# Side-chain swaps in a minibinder for a Peribacillus HEAT repeat domain-containing protein

Target: MSAYIDGYELSVERAKELCKSNDSEEILDGISIWECSYKDLTELASTLLMFLETNSEIYIQESASQCLVKLITNEFVTDEIIIKKALHILGSVEDSEINSDIKYSHKLLLDFINRK

Starting binder: SSLEEEFKETFEKYIEAKRELRKKKYGEDGDGDEEEIAELKKEIEELEKRLHELNKELKKEEQ

Folding the sequences together gives this model.
């Protein structure tokens, strides 16, 4: 049955291990645990960019997009190289109903960049 | 501390809610009700806000 204890241990080291898994559910839990650890968040952003570039699963793409934009818009990550890469990758995603949550994340990032 | 216990409880609910959302959106048992998905998204947002609040309070205790 499911291993609830592994998914609920709040540790940035555990989160990094989960993000290296071949199991999509473990990757998704790893993203959430890492986000809520509030540690090494620039490294998290880089990991999320790698997922967007290399992982074709829709729920990993959605989770990575959402988390990455939250890190940027909450100013936990201010590295301009990371922000420009995020804009490029999210902007290149096809505008379709299947990708609607990803395109919403792109819109939020654009709104943040253009804020006045 | 009681703040650490609340953080852990809130975090567990957050993870469970995100897993449930994935099941309703992409689960093998078919599409979830749009209303159920919207309610679950709202719950997740509220849990996230609470986690942010608790993190700020826990940082104050660590000083």
């Amino acid at each position: 049955m499911s291993a609830y204890i592994d998914g609920y241990e709040l540790s940035v080291e555990r989160a990094k291990e989960l993000c290296k898994s071949n199991d999509s559910e473990e990757i998704l839990d790893g993203i959430s645990i890492w986000e809520c650890s509030y540690k090494d968040l620039t490294e998290l952003a880089s990991t999320l960019l790698m997922f967007l570039e290399t992982n074709s699963e829709i729920y990993i793409q959605e989770s990575a997009s959402q988390c990455l934009v939250k890190l940027i818009t909450n100013e936990f990550v201010t590295d301009e190289i990371i922000i420009k890469k995020a804009l490029h990758i999210l902007g290149s995603v096809e505008d379709s109903e299947i990708n609607s949550d990803i395109k919403y994340s792109h819109k939020l990032l654009l709104d943040f960049i253009n804020r006045k | 501390s009681s703040l650490e216990e609340e953080f852990k409880e809130t975090f567990e609910k957050y993870i469970e809610a995100k897993r449930e959302l994935r099941k309703k959106k992409y689960g093998e048992d078919g599409d979830g009700d749009e209303e159920e998905i919207a309610e679950l998204k709202k719950e997740i947002e509220e849990l996230e806000k609470r986690l942010h609040e608790l993190n700020k309070e826990l940082k104050k205790e660590e000083q």

All structures here are predicted, and every effect on binding is computed from them rather than measured.

## Design 1: R22Y and N55F

The starting binder is the first template. What do aromatic rings at position 22 (helix 1) and position 55 (helix 2) do?

Result: Predicted binding is unchanged, and the template stays. Arg22 forms salt bridges with target Glu25 and Asp29. Tyr22 gives these up but packs against target Glu25, Leu28 and Tyr59, hydrogen-bonding to the last, perhaps an even trade. Phe55, like Asn55, rests on target Tyr38.

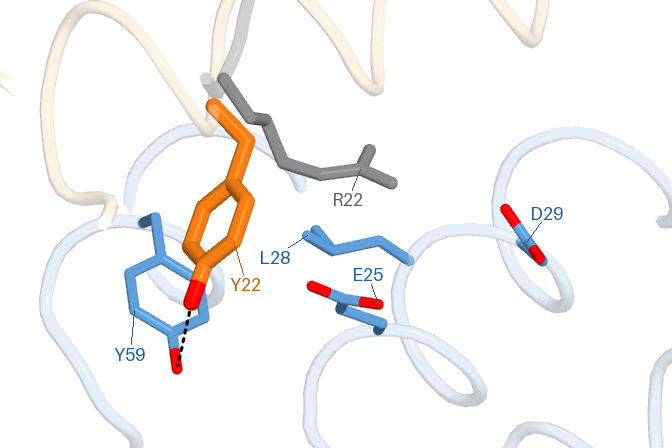
R22Y near target Glu25, Leu28, Asp29 and Tyr59, with the old side chain gray, the new orange and target residues blue. The close-ups each come from a single predicted structure, whose polar contacts are dashed; the discussion ignores those that don't recur across predictions.

## Design 2: K8G

What happens when helix 1 loses the Lys8 side chain?

Result: The swap is predicted to be neutral and is not kept. Lys8 only grazes target Tyr8, and Gly8 grazes target Ala3. The binder shifts, with gained and lost contacts apparently balancing.

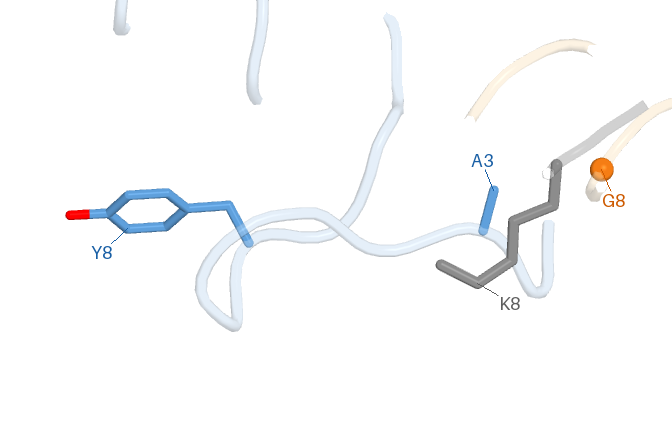
K8G with target Ala3 and Tyr8.

## Design 3: F7W

How does a larger ring fare at position 7 in helix 1?

Result: Predicted affinity is lower. Phe7 packs against target Leu10 and Tyr38, whereas Trp7 merely brushes target Leu10 and Cys36. The hydrogen bond from binder Tyr14 to target Glu35 also disappears, suggesting that the larger ring seats the helix poorly.

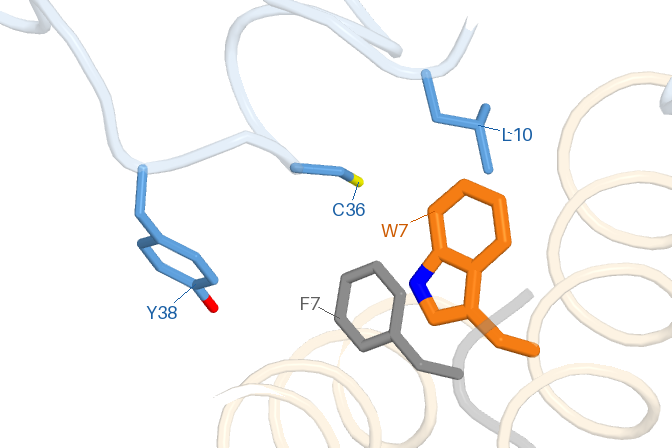
F7W with target Leu10, Cys36 and Tyr38.

## Design 4: E12D

Does shortening the acid at position 12 in helix 1 matter?

Result: Predicted binding is unchanged. Glu12 lies against target Tyr8, while Asp12 only skims target Ser2, Tyr4 and Ile5, so that packing seems dispensable.

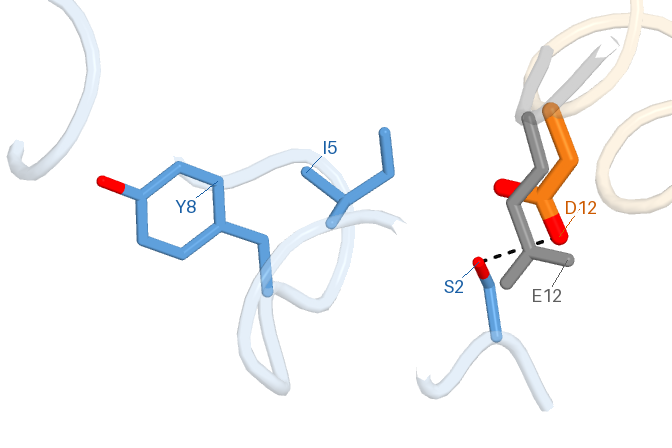
E12D with target Ser2, Ile5 and Tyr8.

## Design 5: F7V

What about a small, branched side chain at position 7?

Result: This design is far inferior by the score. Val7 hardly reaches target Leu10 and loses target Tyr38, probably because it is too short. Binder Tyr14, Arg22 and Glu48 also lose contacts.

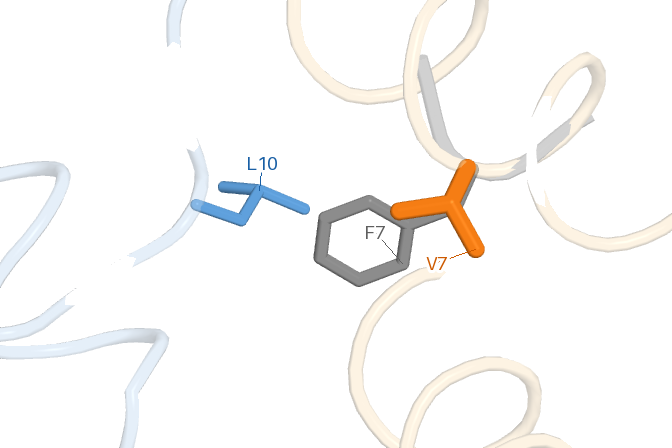
F7V with target Leu10, the old binder laid onto the new pose.

## Design 6: F7M and R19F

What follows from placing methionine at 7 and phenylalanine at 19, both in helix 1?

Result: Predicted binding is sharply reduced. The pair removes the Phe7 ring and the salt bridge from Arg19 to target Asp29. The binder cannot be placed reliably, so new contacts are unknown and neither swap can be singled out.

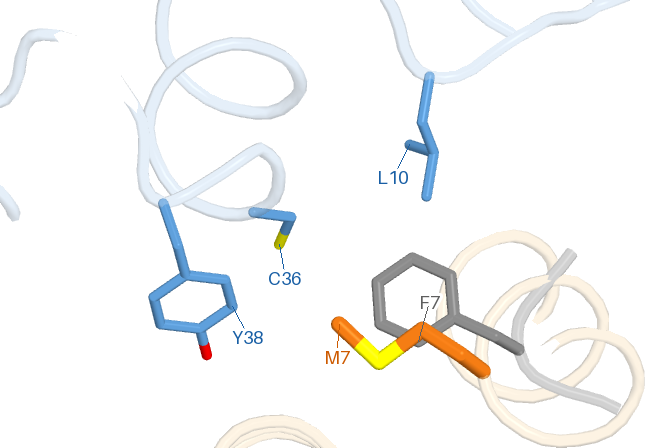
F7M with target Leu10, Cys36 and Tyr38.

## Design 7: E12A and N55H

How does alanine at 12 combine with histidine at 55?

Result: The pair is predicted to be neutral, leaving the template as it is. Ala12 loses target Tyr8 and finds no lasting partner. His55 keeps the packing on target Tyr38 and adds a hydrogen bond to target Tyr4.

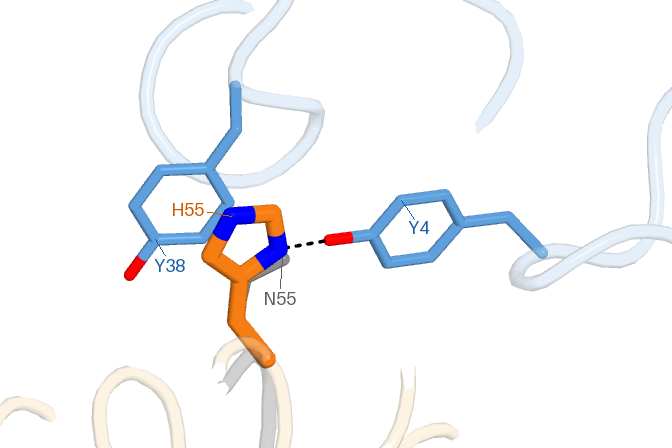
N55H with target Tyr4 and Tyr38.

## Design 8: N55V

What does valine do at position 55?

Result: The swap is expected to hurt. Val55 still meets target Tyr38, but the binder shifts, and its Phe7, Tyr14 and Ile15 lose contacts. Valine's branching may fit less well than the flat-ended asparagine, histidine or phenylalanine.

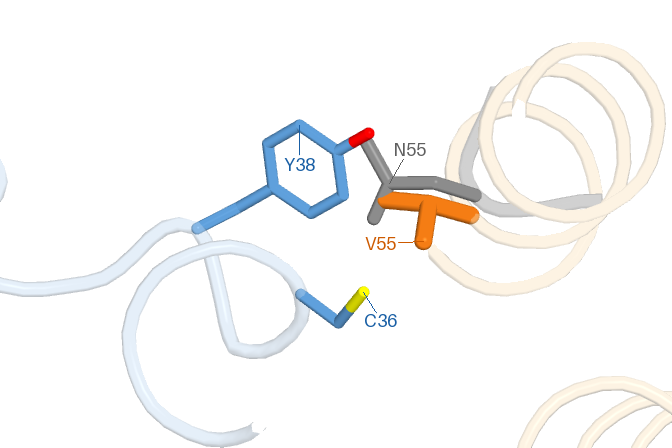
N55V with target Cys36 and Tyr38.

## Design 9: F7E and E48L

Suppose position 7 gains an acid while position 48, in helix 2, loses one. What happens?

Result: Predicted affinity is much lower. Glu7 makes no steady contact where Phe7 packed. Leu48 lies against target Glu35 and Lys70, ending both a like-charge encounter with the former and a salt bridge with the latter. Earlier designs cast suspicion on F7E, but the effects are not separated.

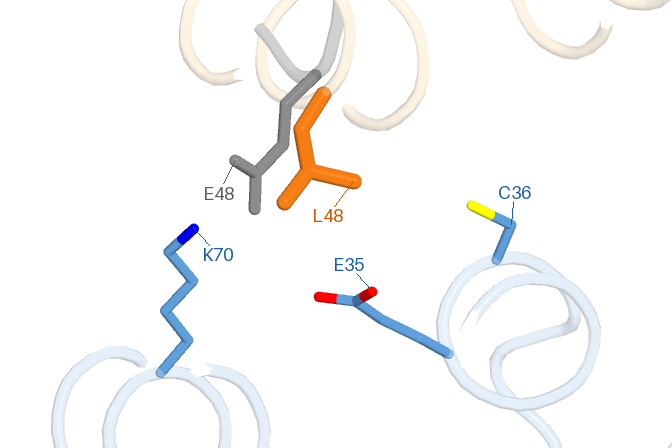
E48L with target Glu35, Cys36 and Lys70.

## Design 10: Y14W and K18F

How do tryptophan at 14 and phenylalanine at 18 fare in helix 1?

Result: The pair is predicted to be strongly deleterious. In the template, Tyr14 hydrogen-bonds to target Glu35 and packs on Cys36, while Lys18 hydrogen-bonds to target Ser32. The new design has no trustworthy placement; either lost polar groups or added bulk could be responsible.

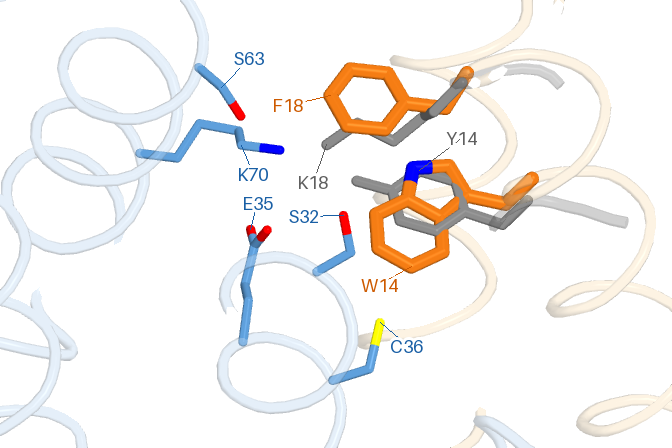
Y14W and K18F with target Ser32, Glu35, Cys36, Ser63 and Lys70.

## Design 11: F7L

Can leucine stand in for Phe7?

Result: Predicted binding is reduced. Leu7 holds neither target Leu10 nor Tyr38, and new contacts from binder Leu51 and Asn55 to target Cys36 do not compensate. Hydrophobicity alone seems insufficient here.

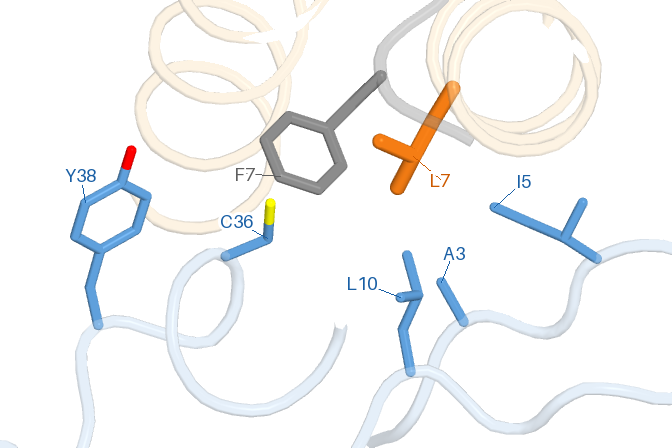
F7L with target Ala3, Ile5, Leu10, Cys36 and Tyr38.

## Design 12: R19K

Does the choice of basic residue at position 19 matter?

Result: The swap is predicted to be neutral, so Arg19 stays. Lys19 preserves the salt bridge to target Asp29, although binder Arg22 loses its own bridge to that acid. Either positive group appears to serve.

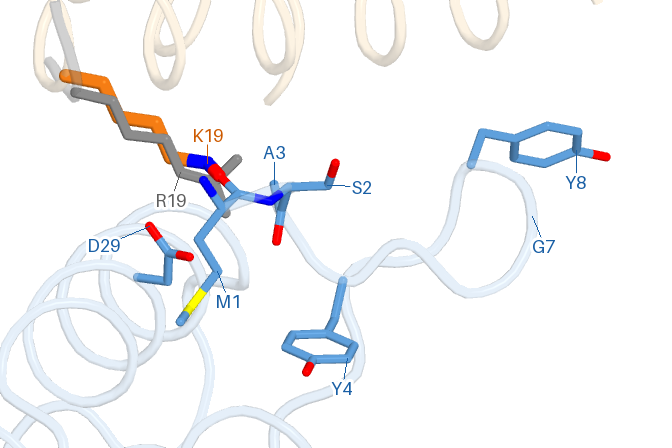
R19K with target Met1, Ser2, Ala3, Tyr4, Gly7, Tyr8 and Asp29.

## Design 13: E12L and H52I

What do aliphatic side chains do at 12 and at 52, in helix 2?

Result: The design is level with the template by the score. Leu12 packs on target Ile5 instead of Tyr8. His52 packs on and hydrogen-bonds to target Tyr38, while Ile52 only brushes Tyr38 and Asn74. Either these contacts matter little or the swaps offset each other.

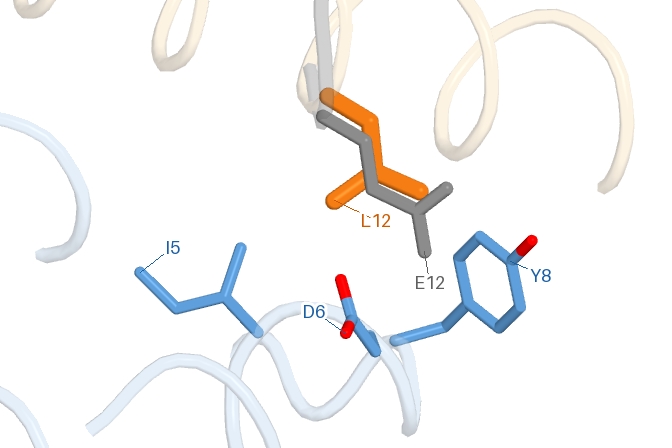
E12L with target Ile5, Asp6 and Tyr8.

## Design 14: K41L

What if Lys41 in helix 2 becomes leucine?

Result: Predicted affinity is about the same, and the swap is dropped. Lys41 only grazes target Asp101, and Leu41 has no steady partner. The binder shifts, exchanging contacts elsewhere with no evident net effect.

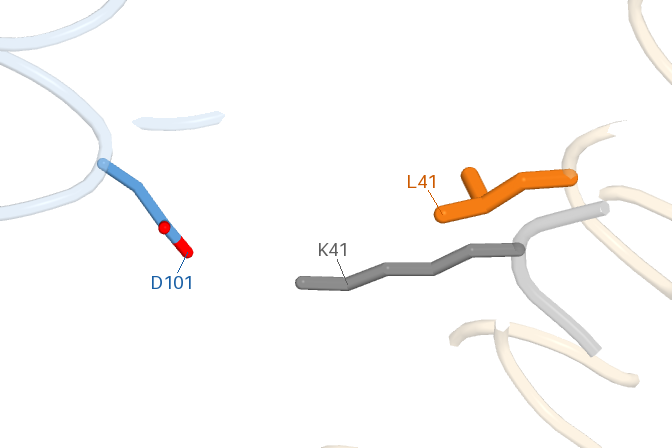
K41L with target Asp101.

## Design 15: R22K and N55H

How does lysine at 22 combine with histidine at 55?

Result: The design is superior by the score and becomes the template. Compared with arginine, Lys22 keeps the salt bridge to target Glu25 and the packing on Leu28, loses the bridge to Asp29, and adds packing on Glu25 and Tyr59. His55 remains on target Tyr38. Binder Phe11 and Ile15 gain contacts, while Phe7 loses target Tyr38. Lysine may let helix 1 settle more closely, but neither swap is tested alone.

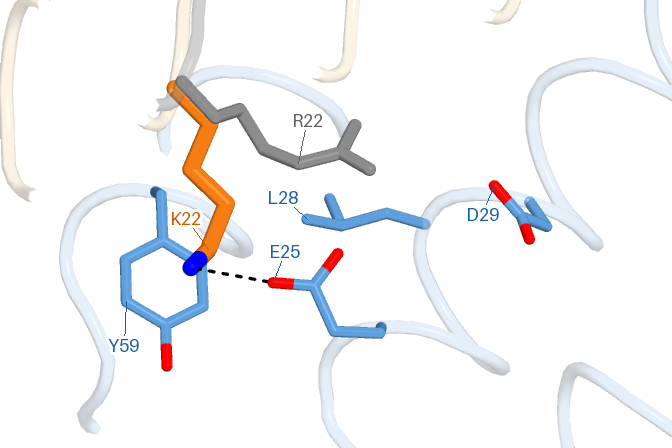
R22K with target Glu25, Leu28, Asp29 and Tyr59.

## Design 16: E48S

On this new template, what does serine do at position 48?

Result: The swap is expected to help and is kept. Glu48 forms a salt bridge with target Lys70 but sits near the negative target Glu35. Ser48 hydrogen-bonds to Lys70 without that charge, and binder Tyr14 gains a hydrogen bond to the same lysine. Relieving the repulsion plausibly outweighs losing the bridge.

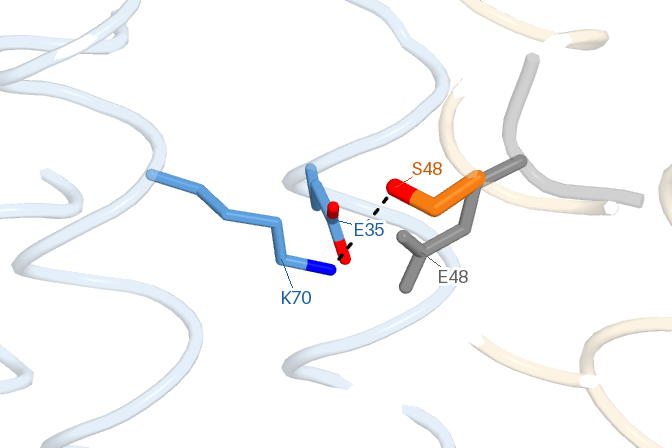
E48S with target Glu35 and Lys70.

## What this target wants

The best design carries R22K, E48S and N55H. It is far superior to the start by the score, and its interface is predicted with confidence.

Final binder: SSLEEEFKETFEKYIEAKRELKKKKYGEDGDGDEEEIAELKKEIEELSKRLHELHKELKKEEQ

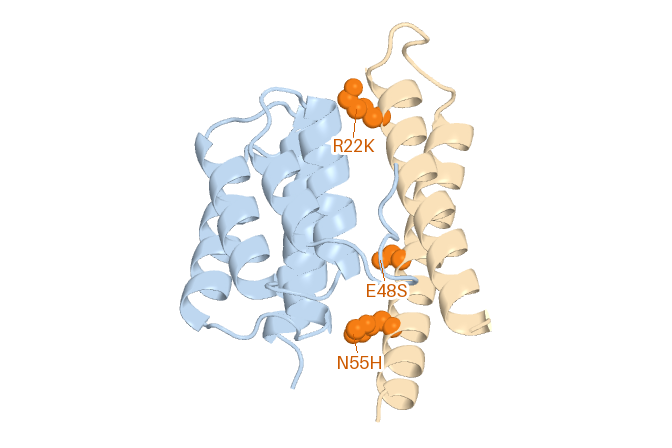
The final complex, with the target pale blue, the binder pale orange and side chains that differ from the start as orange spheres.

The predictions favor a hydrophobic anchor on helix 1: Phe7 against target Tyr8, Leu10 and Tyr38, with the untested Phe11 against target Leu10, Ile33 and Cys36. Every design replacing Phe7 is inferior by the score, whether the substitute is larger, aliphatic or charged.

Further along, they favor keeping Tyr14 and Lys18 as hydrogen-bond partners for target Glu35, Lys70 and Ser32, and avoiding the bulkier aromatic pair tried there. Basic residues at 19, 22 and 25 match target Asp29, Glu25, Glu62 and Asp101, while Tyr26 packs on target Ile58 and Tyr59; positions 25 and 26 are untested.

On helix 2, the predictions favor a small, uncharged hydrogen-bonding residue at 48, avoiding an acid beside target Glu35. At 55, a flat group such as histidine suits target Tyr38, whereas valine is best avoided. Positions 8, 12, 41 and 52 appear tolerant of the swaps tried.